# Fitting a nanobody to a Macrococcus phage tail protein

The surface this nanobody is set against is mostly helical, with some strand and loop at its edges, and it mixes charged side chains with hydrophobic ones. It belongs to a phage tail protein from Macrococcus, of which the sequence here may be a single domain.

Target: MAKQIELTVDYEKGTKKVFKMKVLTGLHTMRAMRLGAKLEKLNDSKDKEAVLSEIDLIEELLDLITDAYKEQFTKDEMLEGISQSDFYDVLQEQLAMIAAPDIQSKDTKDFLEKKKN

Starting nanobody: DVQLVESGGGLVQPGGSLRLSCAYSGSGIRLKGADWYRQAPGKERELVAGIVRQYSTSADSTNYADSVKGRFTISRDSAKNTVYLQMNSLKPEDTAVYYCNAELRRGFGLNNYWGQGTQVTVSS

Predicted complex (target, then binder):
Amino acid sequence: MAKQIELTVDYEKGTKKVFKMKVLTGLHTMRAMRLGAKLEKLNDSKDKEAVLSEIDLIEELLDLITDAYKEQFTKDEMLEGISQSDFYDVLQEQLAMIAAPDIQSKDTKDFLEKKKN
Amino acid sequence: DVQLVESGGGLVQPGGSLRLSCAYSGSGIRLKGADWYRQAPGKERELVAGIVRQYSTSADSTNYADSVKGRFTISRDSAKNTVYLQMNSLKPEDTAVYYCNAELRRGFGLNNYWGQGTQVTVSS
């Protein structure tokens, strides 16, 4: 799986552009894994304060993503380039890309593992 | 709140075709992926086909069991909240109850849901 993002850059024409991640370091991996763990813990919480924590985690995730792309786009440009309905899916996909080496290999491995117990 | 319903099963002659549907519904949910399973009498449930949405590329990721590759096609229509399994060149050994398992997202939450199954019978 290519480590990239597709963003709408011209709403009038519906033009989209693909940006590719730059070289990632172990620091990116550690930040992504830490964020992933926090988001998983948040989903298990039914606490009303979880909403404020979610916003903070989303802001941290946006910082991580824009850093992984070496500021080829700003946080505002990324947010404007993602449809409202795809927001969580796109962010989760980007987090997984930063944390793991290959989503397509993972998807194939997951399918084969589902065939076992 | 979440509901998943299979349909499209039935009786068909060998060499025939059927299209199974897996319709999902619920407030604020979005499909991440889905799998079709089948279980014949006296046998273990087996994975038949899977589809996973990808947002960074133009195409979904699909996978098939060797026994159905080339004959079955999994697809989706997000406007109709439905996943399909097109089954062509059906054989008696395809006779089974077919189950859809959908992975549905709400916010960052992601859960799997099962339908009740639809019977497919291929008989000469």
């Amino acid at each position: 799986m290519a480590k990239q993002i597709e963003l709408t850059v011209d709403y009038e024409k519906g033009t989209k552009k693909v940006f590719k991640m730059k070289v990632l370091t172990g620091l990116h991996t550690m930040r992504a894994m830490r964020l992933g763990a926090k988001l998983e813990k948040l989903n298990d919480s039914k606490d009303k304060e979880a909403v404020l924590s979610e916003i903070d985690l989303i802001e941290e995730l946006l910082d991580l993503i824009t850093d992984a792309y070496k500021e080829q786009f700003t946080k505002d440009e990324m947010l404007e380039g993602i449809s409202q309905s795809d927001f969580y899916d796109v962010l989760q996909e980007q987090l997984a890309m930063i944390a793991a080496p290959d989503i397509q290999s993972k998807d194939t491995k997951d399918f084969l593992e589902k065939k076992k117990n | 709140d979440v509901q998943l319903v299979e349909s499209g099963g039935g009786l068909v002659q060998p060499g025939g075709s059927l299209r199974l549907s897996c319709a999902y519904s619920g407030s604020g949910i979005r499909l991440k992926g889905a799998d079709w399973y089948r279980q014949a009498p006296g046998k273990e449930r087996e994975l038949v086909a899977g589809i996973v949405r990808q947002y960074s590329t133009s195409a979904d990721s699909t996978n098939y069991a060797d026994s159905v590759k080339g004959r079955f096609t999994i697809s989706r229509d997000s406007a109709k909240n439905t996943v399909y399994l097109q089954m062509n060149s059906l054989k008696p050994e395809d006779t089974a109850v077919y189950y859809c398992n959908a992975e549905l997202r709400r916010g960052f939450g992601l859960n799997n849901y099962w339908g009740q199954g639809t019977q497919v019978t291929v008989s000469s």

All structures and outcomes here are computed rather than measured, and each effect comes from comparing predicted interfaces. Every step edits the template, meaning the best design so far. Residues are numbered sequentially along each chain, not by an antibody scheme, and CDR1 to CDR3 are the nanobody's binding loops.

## Step 1

Problem: What do T57H in CDR2 and G107V in CDR3 do?

Solution: They give a poorer predicted binder and are dropped. Both add bulk, but neither the start nor the variant is placed reliably on the target, so contacts offer no explanation.

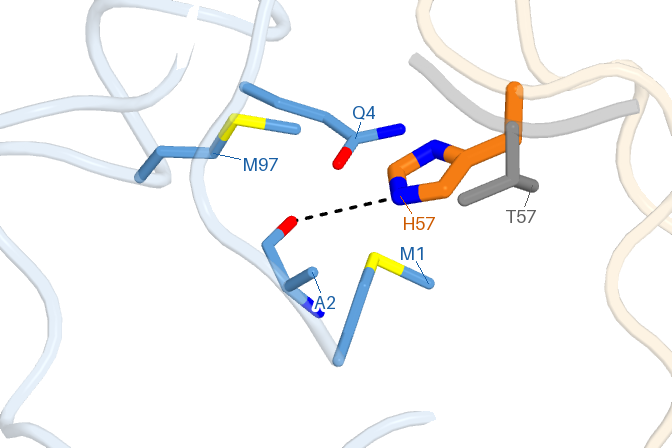
T57H near target Gln4 and Met97, with the old side chain gray, the new one orange and target residues blue. Dashes in these pictures mark polar contacts in a single prediction; only those that persist from model to model count as bonds in the text.

## Step 2

Problem: How do R53Y, Q54I and Y55P in CDR2 fare alongside L104F in CDR3?

Solution: The modelled interaction gets weaker, so the template stays. CDR2 loses a charge and gains a rigid proline, though there is still no trustworthy complex to interpret.

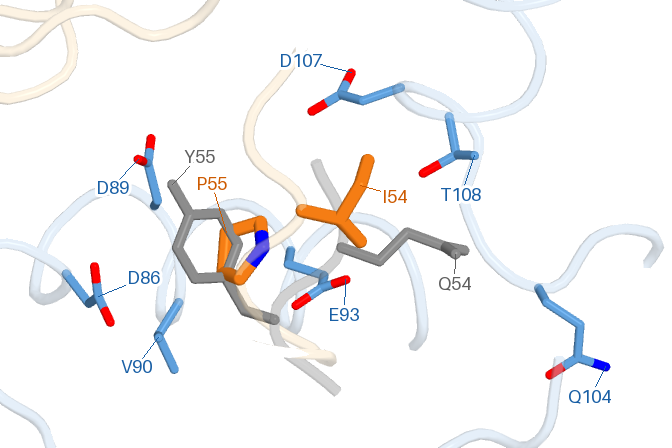
Y55P and Q54I near target Asp86, Asp89 and Glu93.

## Step 3

Problem: What comes of adding acids with S56D in CDR2 and G107D in CDR3?

Solution: A predicted loss, and neither is kept. The docking is too uncertain to say what the new charges meet.

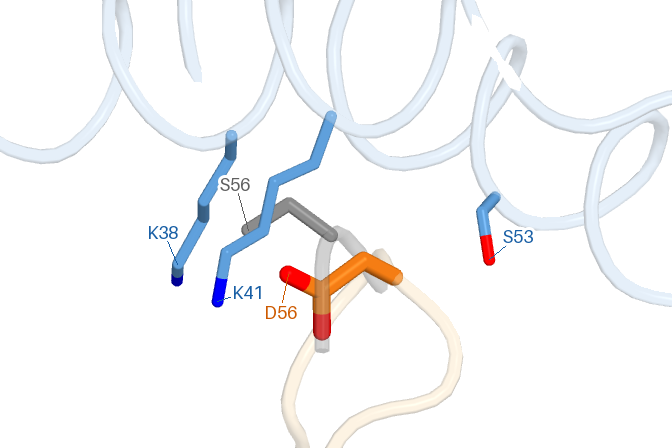
S56D near target Lys38, Lys41 and Ser53, with the old binder overlaid on the new pose.

## Step 4

Problem: What about G50E, V52I and Y55M in CDR2, with G107R in CDR3?

Solution: Predicted binding is essentially unchanged. The binder's position remains unresolved, and the start is still the template.

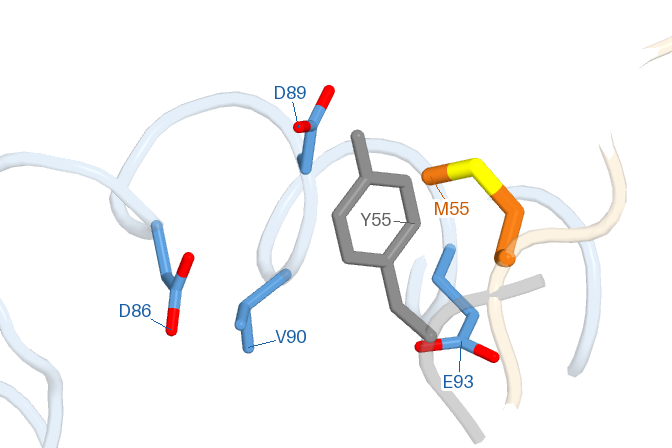
Y55M near target Asp86, Asp89, Val90 and Glu93.

## Step 5

Problem: Does R30K, one positive side chain for another in CDR1, matter?

Solution: It makes a better predicted binder, which becomes the template. The nanobody now has a credible placement. Its Lys30 forms salt bridges with target Asp86 and Asp89 and hydrogen-bonds to the backbone of target Ser85. A positive charge suits this acidic patch, but arginine has one too, so charge alone does not explain the gain.

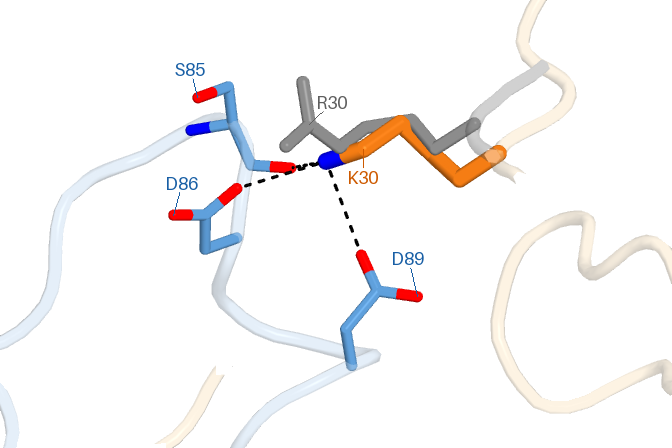
R30K beside target Ser85, Asp86 and Asp89.

## Step 6

Problem: What happens with D35F in CDR1, R53P and Y55R in CDR2, and F108I in CDR3?

Solution: The set is a predicted loss and is discarded. Binder Asp35 gives up its salt bridge to target Lys114, and the phenylalanine rests on target Leu112 instead. Binder Ile108 keeps the hydrophobic target partners of Phe108: Leu39, Ile58, Leu61, Tyr88 and Leu91.

The binder shifts, and its Arg55 pairs with target Asp86 and Glu93 while its Lys30 loses Ser85 and Asp86. The two positive side chains may be competing for the same acid.

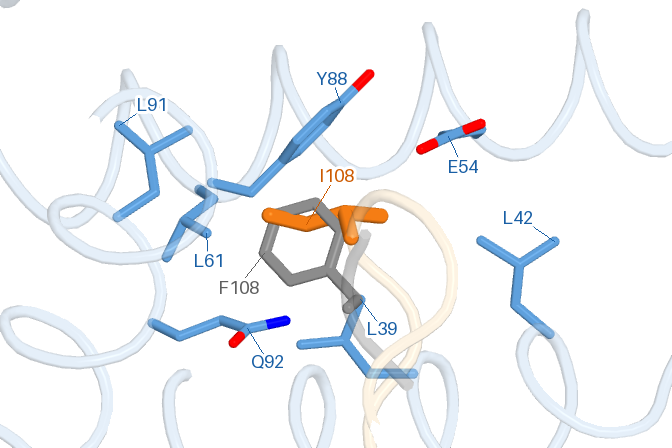
F108I among target Leu39, Leu61, Tyr88 and Leu91.

## Step 7

Problem: How does the template respond to K32N in CDR1, V52A and S56H in CDR2, and G107L in CDR3?

Solution: The modelled interaction gets much weaker, and the edits are rejected. The variant no longer docks convincingly. Of the replaced residues, only Ser56 is closely engaged in the template, bonding backbone to backbone with target Glu6 and hydrogen-bonding to target Glu93 and Gln94. A histidine ring may fit poorly there, though its effect is not isolated.

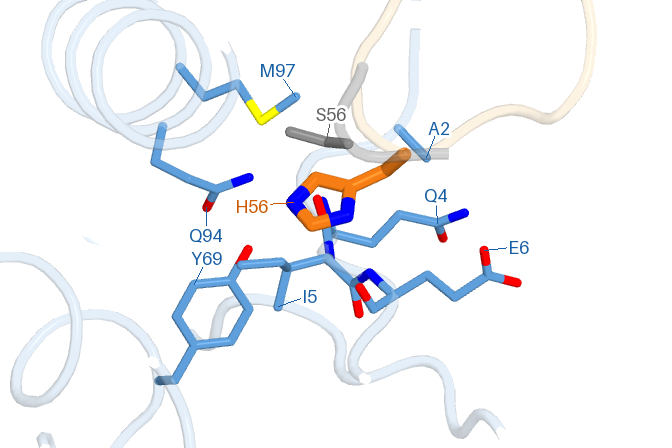
S56H overlaid on the template's pose, near target Glu6, Gln94 and Met97.

## Step 8

Problem: What do two tryptophans, R53W in CDR2 and G109W in CDR3, bring?

Solution: A large predicted loss, with no dependable placement, so the template stands. There, binder Arg53 only grazes target Glu93, while the backbone of binder Gly109 hydrogen-bonds to target Asn43. Glycine may permit a close approach that a bulky ring prevents.

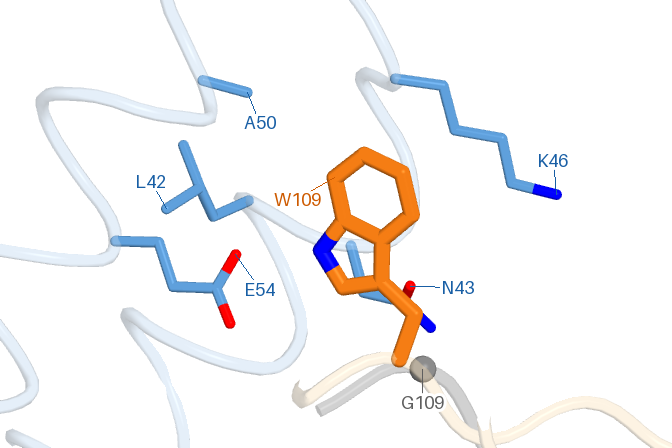
G109W near target Leu42, Asn43 and Glu54.

## Step 9

Problem: Where do I29V and K30R in CDR1, Q54D in CDR2 and G109N in CDR3 lead?

Solution: To a far poorer predicted binder, which docks uncertainly and is set aside. The edits disturb binder Lys30 at the acidic patch, Gln54 against target Met1, and Gly109 at target Asn43. Binder Ile29 has no consistent partner. Losing the glycine is again a suspect, but the edits cannot be separated.

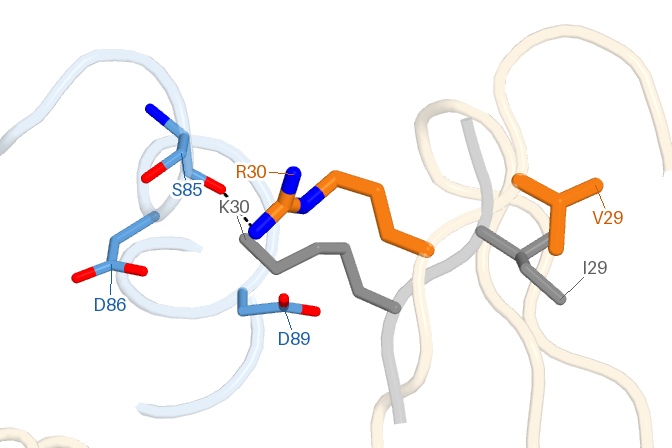
K30R and I29V near target Ser85, Asp86 and Asp89.

## Step 10

Problem: What is the effect of G50Q in CDR2 with R105I in CDR3?

Solution: Predicted binding falls sharply, the placement becomes unreliable, and both edits go. In the template, binder Arg105 lies along target Tyr88 and Gln92 and forms a salt bridge with Asp89, which isoleucine cannot do. That seems the likelier cause, although G50Q also adds bulk near target Phe111.

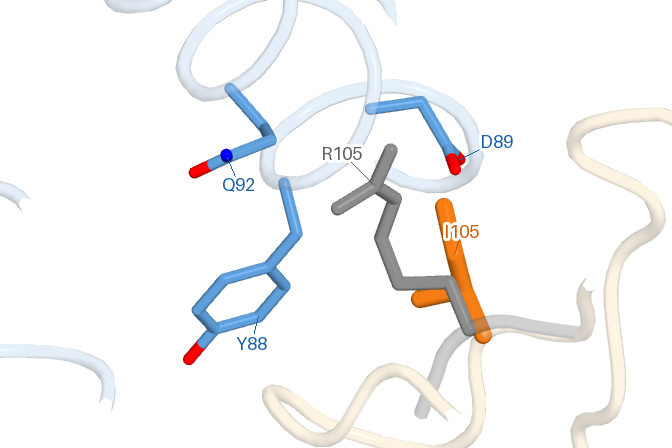
R105I overlaid on the template's pose, near target Tyr88, Asp89 and Gln92.

## Step 11

Problem: How does K30R in CDR1 do when paired with R53S in CDR2?

Solution: The modelled interaction gets stronger, and both edits enter the template. Binder Arg30 reproduces lysine's contacts with target Ser85, Asp86 and Asp89, so either positive residue can serve. Binder Ser53 merely brushes target Met1 and Glu93. The contacts change too little to explain the gain.

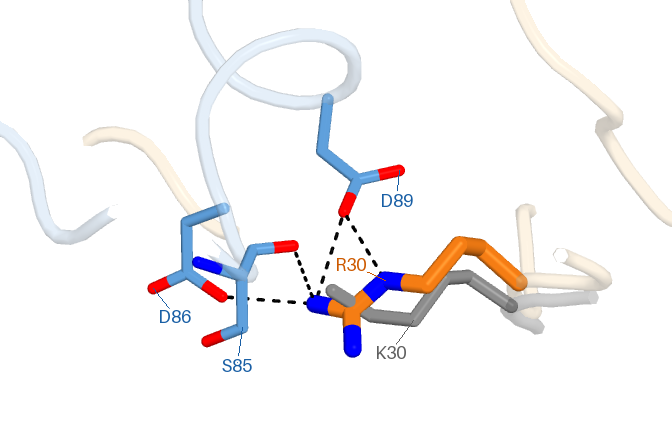
K30R beside target Ser85, Asp86 and Asp89.

## Step 12

Problem: What follows from R30K in CDR1, Q54I and Y55A in CDR2, and E103D in CDR3?

Solution: A predicted gain, and all four are carried forward. Binder Asp103 forms a salt bridge with target Lys114, where the longer glutamate has no stable partner. Binder Ala55 covers less surface than tyrosine but keeps the backbone hydrogen bond to target Glu93, suggesting that the ring is dispensable. Binder Ile54 still rests on target Met1, and binder Lys30 retains its salt bridges.

The nanobody also moves, pairing its Lys32 with target Glu93 and giving up some packing on target Phe111. The new charge pairs may outweigh the lost packing.

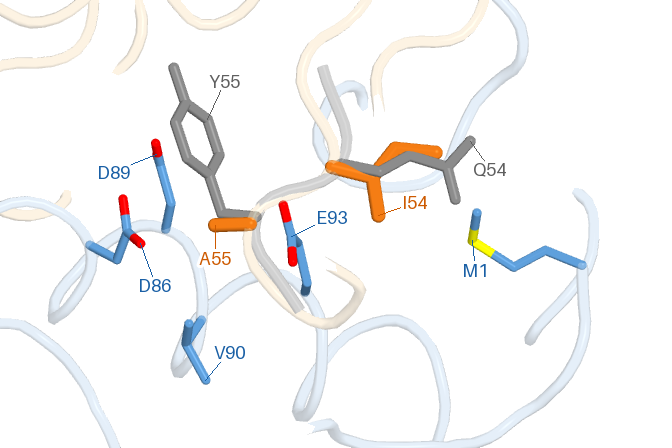
Y55A and Q54I near target Met1, Asp86 and Glu93.

## Step 13

Problem: What do S58G in CDR2 and D103E in CDR3 change?

Solution: The variant is a poorer predicted binder and is not kept. Glycine lacks serine's hydroxyl, and the hydrogen bond to target Glu6 disappears. Binder Glu103 loses the salt bridge to target Lys114, which suggests that side-chain length matters as well as charge. Either loss could be responsible.

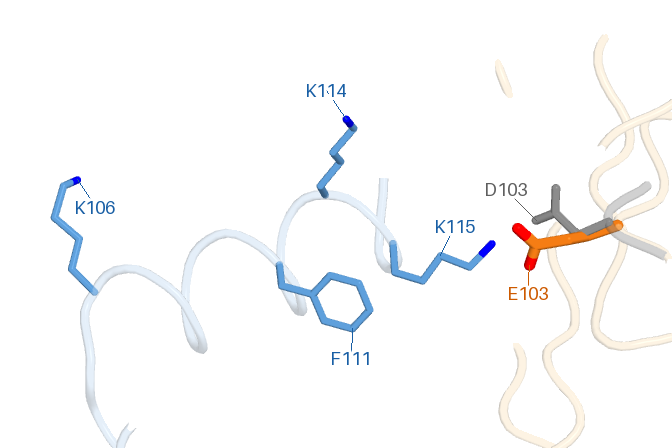
D103E near target Phe111, Lys114 and Lys115.

## Step 14

Problem: How does A55F in CDR2 combine with N101R, G109S and L110P in CDR3?

Solution: The predicted loss is large, and the template is unchanged. No clear binding position remains. The edits replace binder Ala55 beside target Asp86, along with Asn101 and Gly109, which hydrogen-bond to target Lys115 and Asn43 respectively. Binder Leu110 makes no lasting contact, but adding proline next to a lost glycine could reshape CDR3.

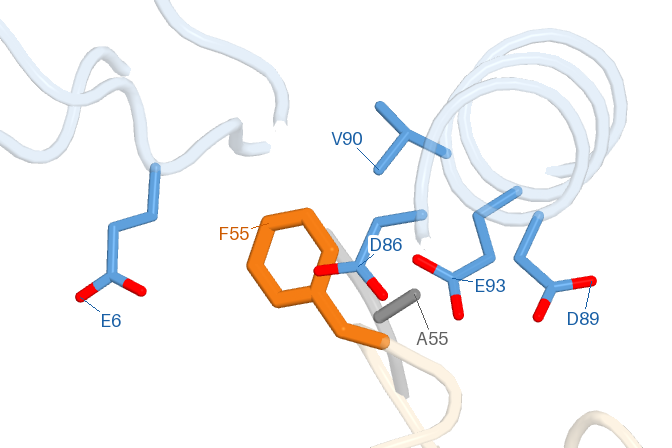
A55F near target Asp86, Asp89 and Glu93.

## Step 15

Problem: What about I51E in CDR2 and L104F in CDR3?

Solution: This is a better predicted binder and the new template. Neither original residue holds the target steadily. Afterwards, binder Glu51 only skims target Lys115, and binder Phe104 still has no regular partner.

The benefit may be indirect. As the nanobody shifts, the backbones of its Arg106 and Phe108 gain hydrogen bonds to target Asn43, and Phe108 settles against target Leu61.

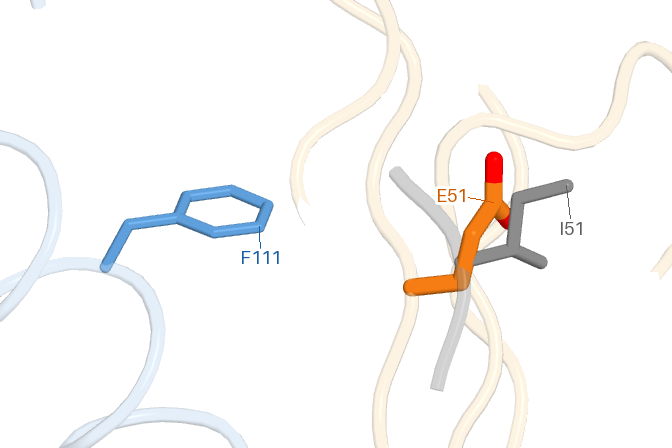
I51E near target Phe111.

## Step 16

Problem: How do G33A and A34K in CDR1 fare with D103Q and G107D in CDR3?

Solution: The modelled interaction gets far weaker, so none is adopted. The replaced residues touch the target only lightly, yet the binder moves. Its Lys30 loses the salt bridge to target Asp89, and its Arg106 and Phe108 lose their bonds to target Asn43. The small residues may be supporting loop shape.

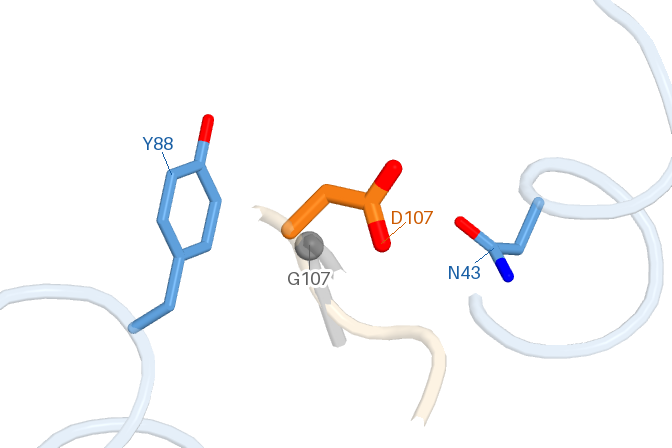
G107D beside target Asn43 and Tyr88.

## Step 17

Problem: What results from D35H in CDR1 and L110G in CDR3?

Solution: A much poorer predicted binder, also discarded. In this template, binder Asp35 forms a salt bridge with target Lys115. Histidine lacks the negative charge and makes only glancing contact with target Phe111 and Lys114. Glycine at binder position 110 may also loosen CDR3, where Arg106 loses its bond to target Asn43.

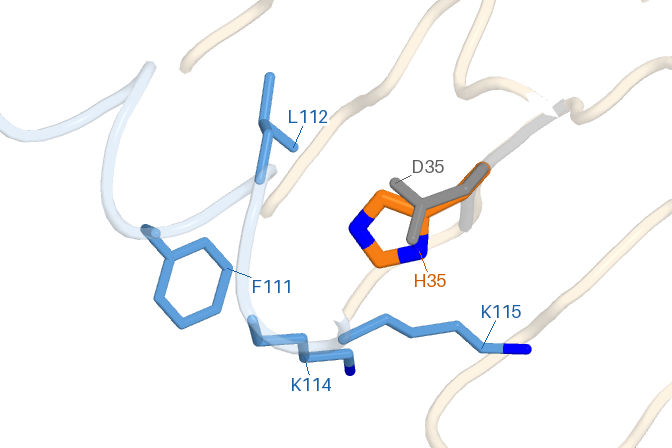
D35H near target Phe111, Lys114 and Lys115.

## Step 18

Problem: What does S56H in CDR2 do alongside L110V in CDR3?

Solution: The pair brings a large predicted loss and is left behind. Binder His56 keeps the bonds to target Glu6 and Glu93 and leans on Gln4 and Met97, but loses serine's hydrogen bond to target Gln94. The binder shifts, and its Arg106 and Phe108 lose their bonds to target Asn43. The ring may displace the nanobody, though its Val110 could act indirectly despite having no steady partner.

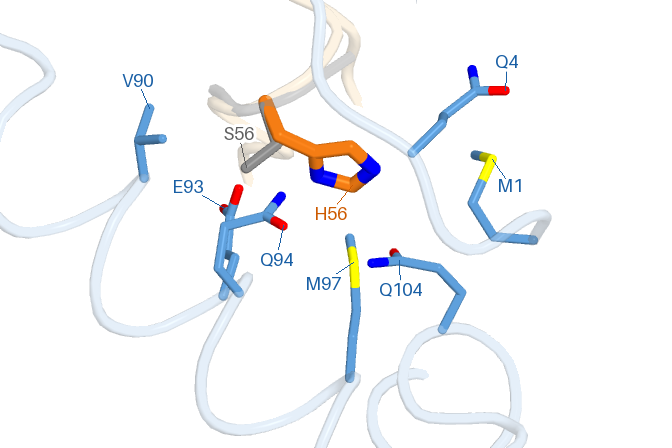
S56H among target Gln4, Glu93, Gln94 and Met97.

## What this target wants

The best design comes from step 15 and is a far better predicted binder than the start, with a confidently modelled interface. It carries R30K, I51E, R53S, Q54I, Y55A, E103D and L104F.

Final nanobody: DVQLVESGGGLVQPGGSLRLSCAYSGSGIKLKGADWYRQAPGKERELVAGEVSIASTSADSTNYADSVKGRFTISRDSAKNTVYLQMNSLKPEDTAVYYCNADFRRGFGLNNYWGQGTQVTVSS

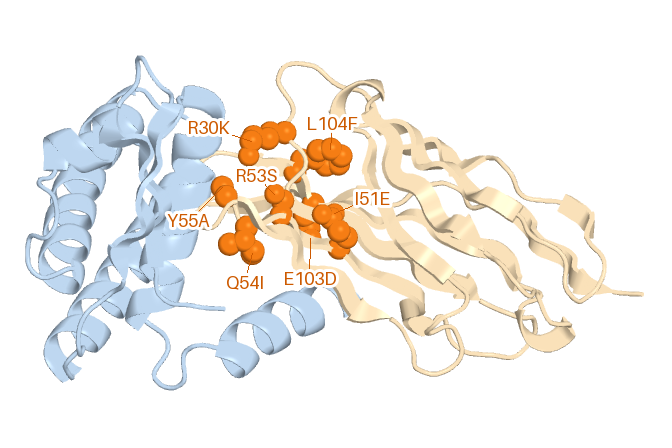
The final complex, with the target pale blue, the binder pale orange and side chains that differ from the start as orange spheres.

The predictions favor complementary charges: positive side chains at binder positions 30, 32 and 105 facing target Asp86, Asp89 and Glu93, and an aspartate at binder position 35 facing target Lys115. Nearby, the binder's framework residues Tyr37 and Leu47 lie against target Lys116. At binder position 103, aspartate appears preferable to glutamate.

In CDR2, they favor small hydrogen-bonding residues, with Ser56 and Ser58 between them engaging target Glu6, Glu93 and Gln94. In CDR3, they favor a large hydrophobic side chain, Phe108, against target Leu39, Ile58, Leu61, Tyr88 and Leu91, on a backbone that can reach target Asn43.

They argue against histidine at binder position 56, removing the charges at 35 or 105, and replacing Gly109 or Leu110, and no variant that replaces Gly107 gives a predicted gain. Each of these cautions is inferred from edits made in combination.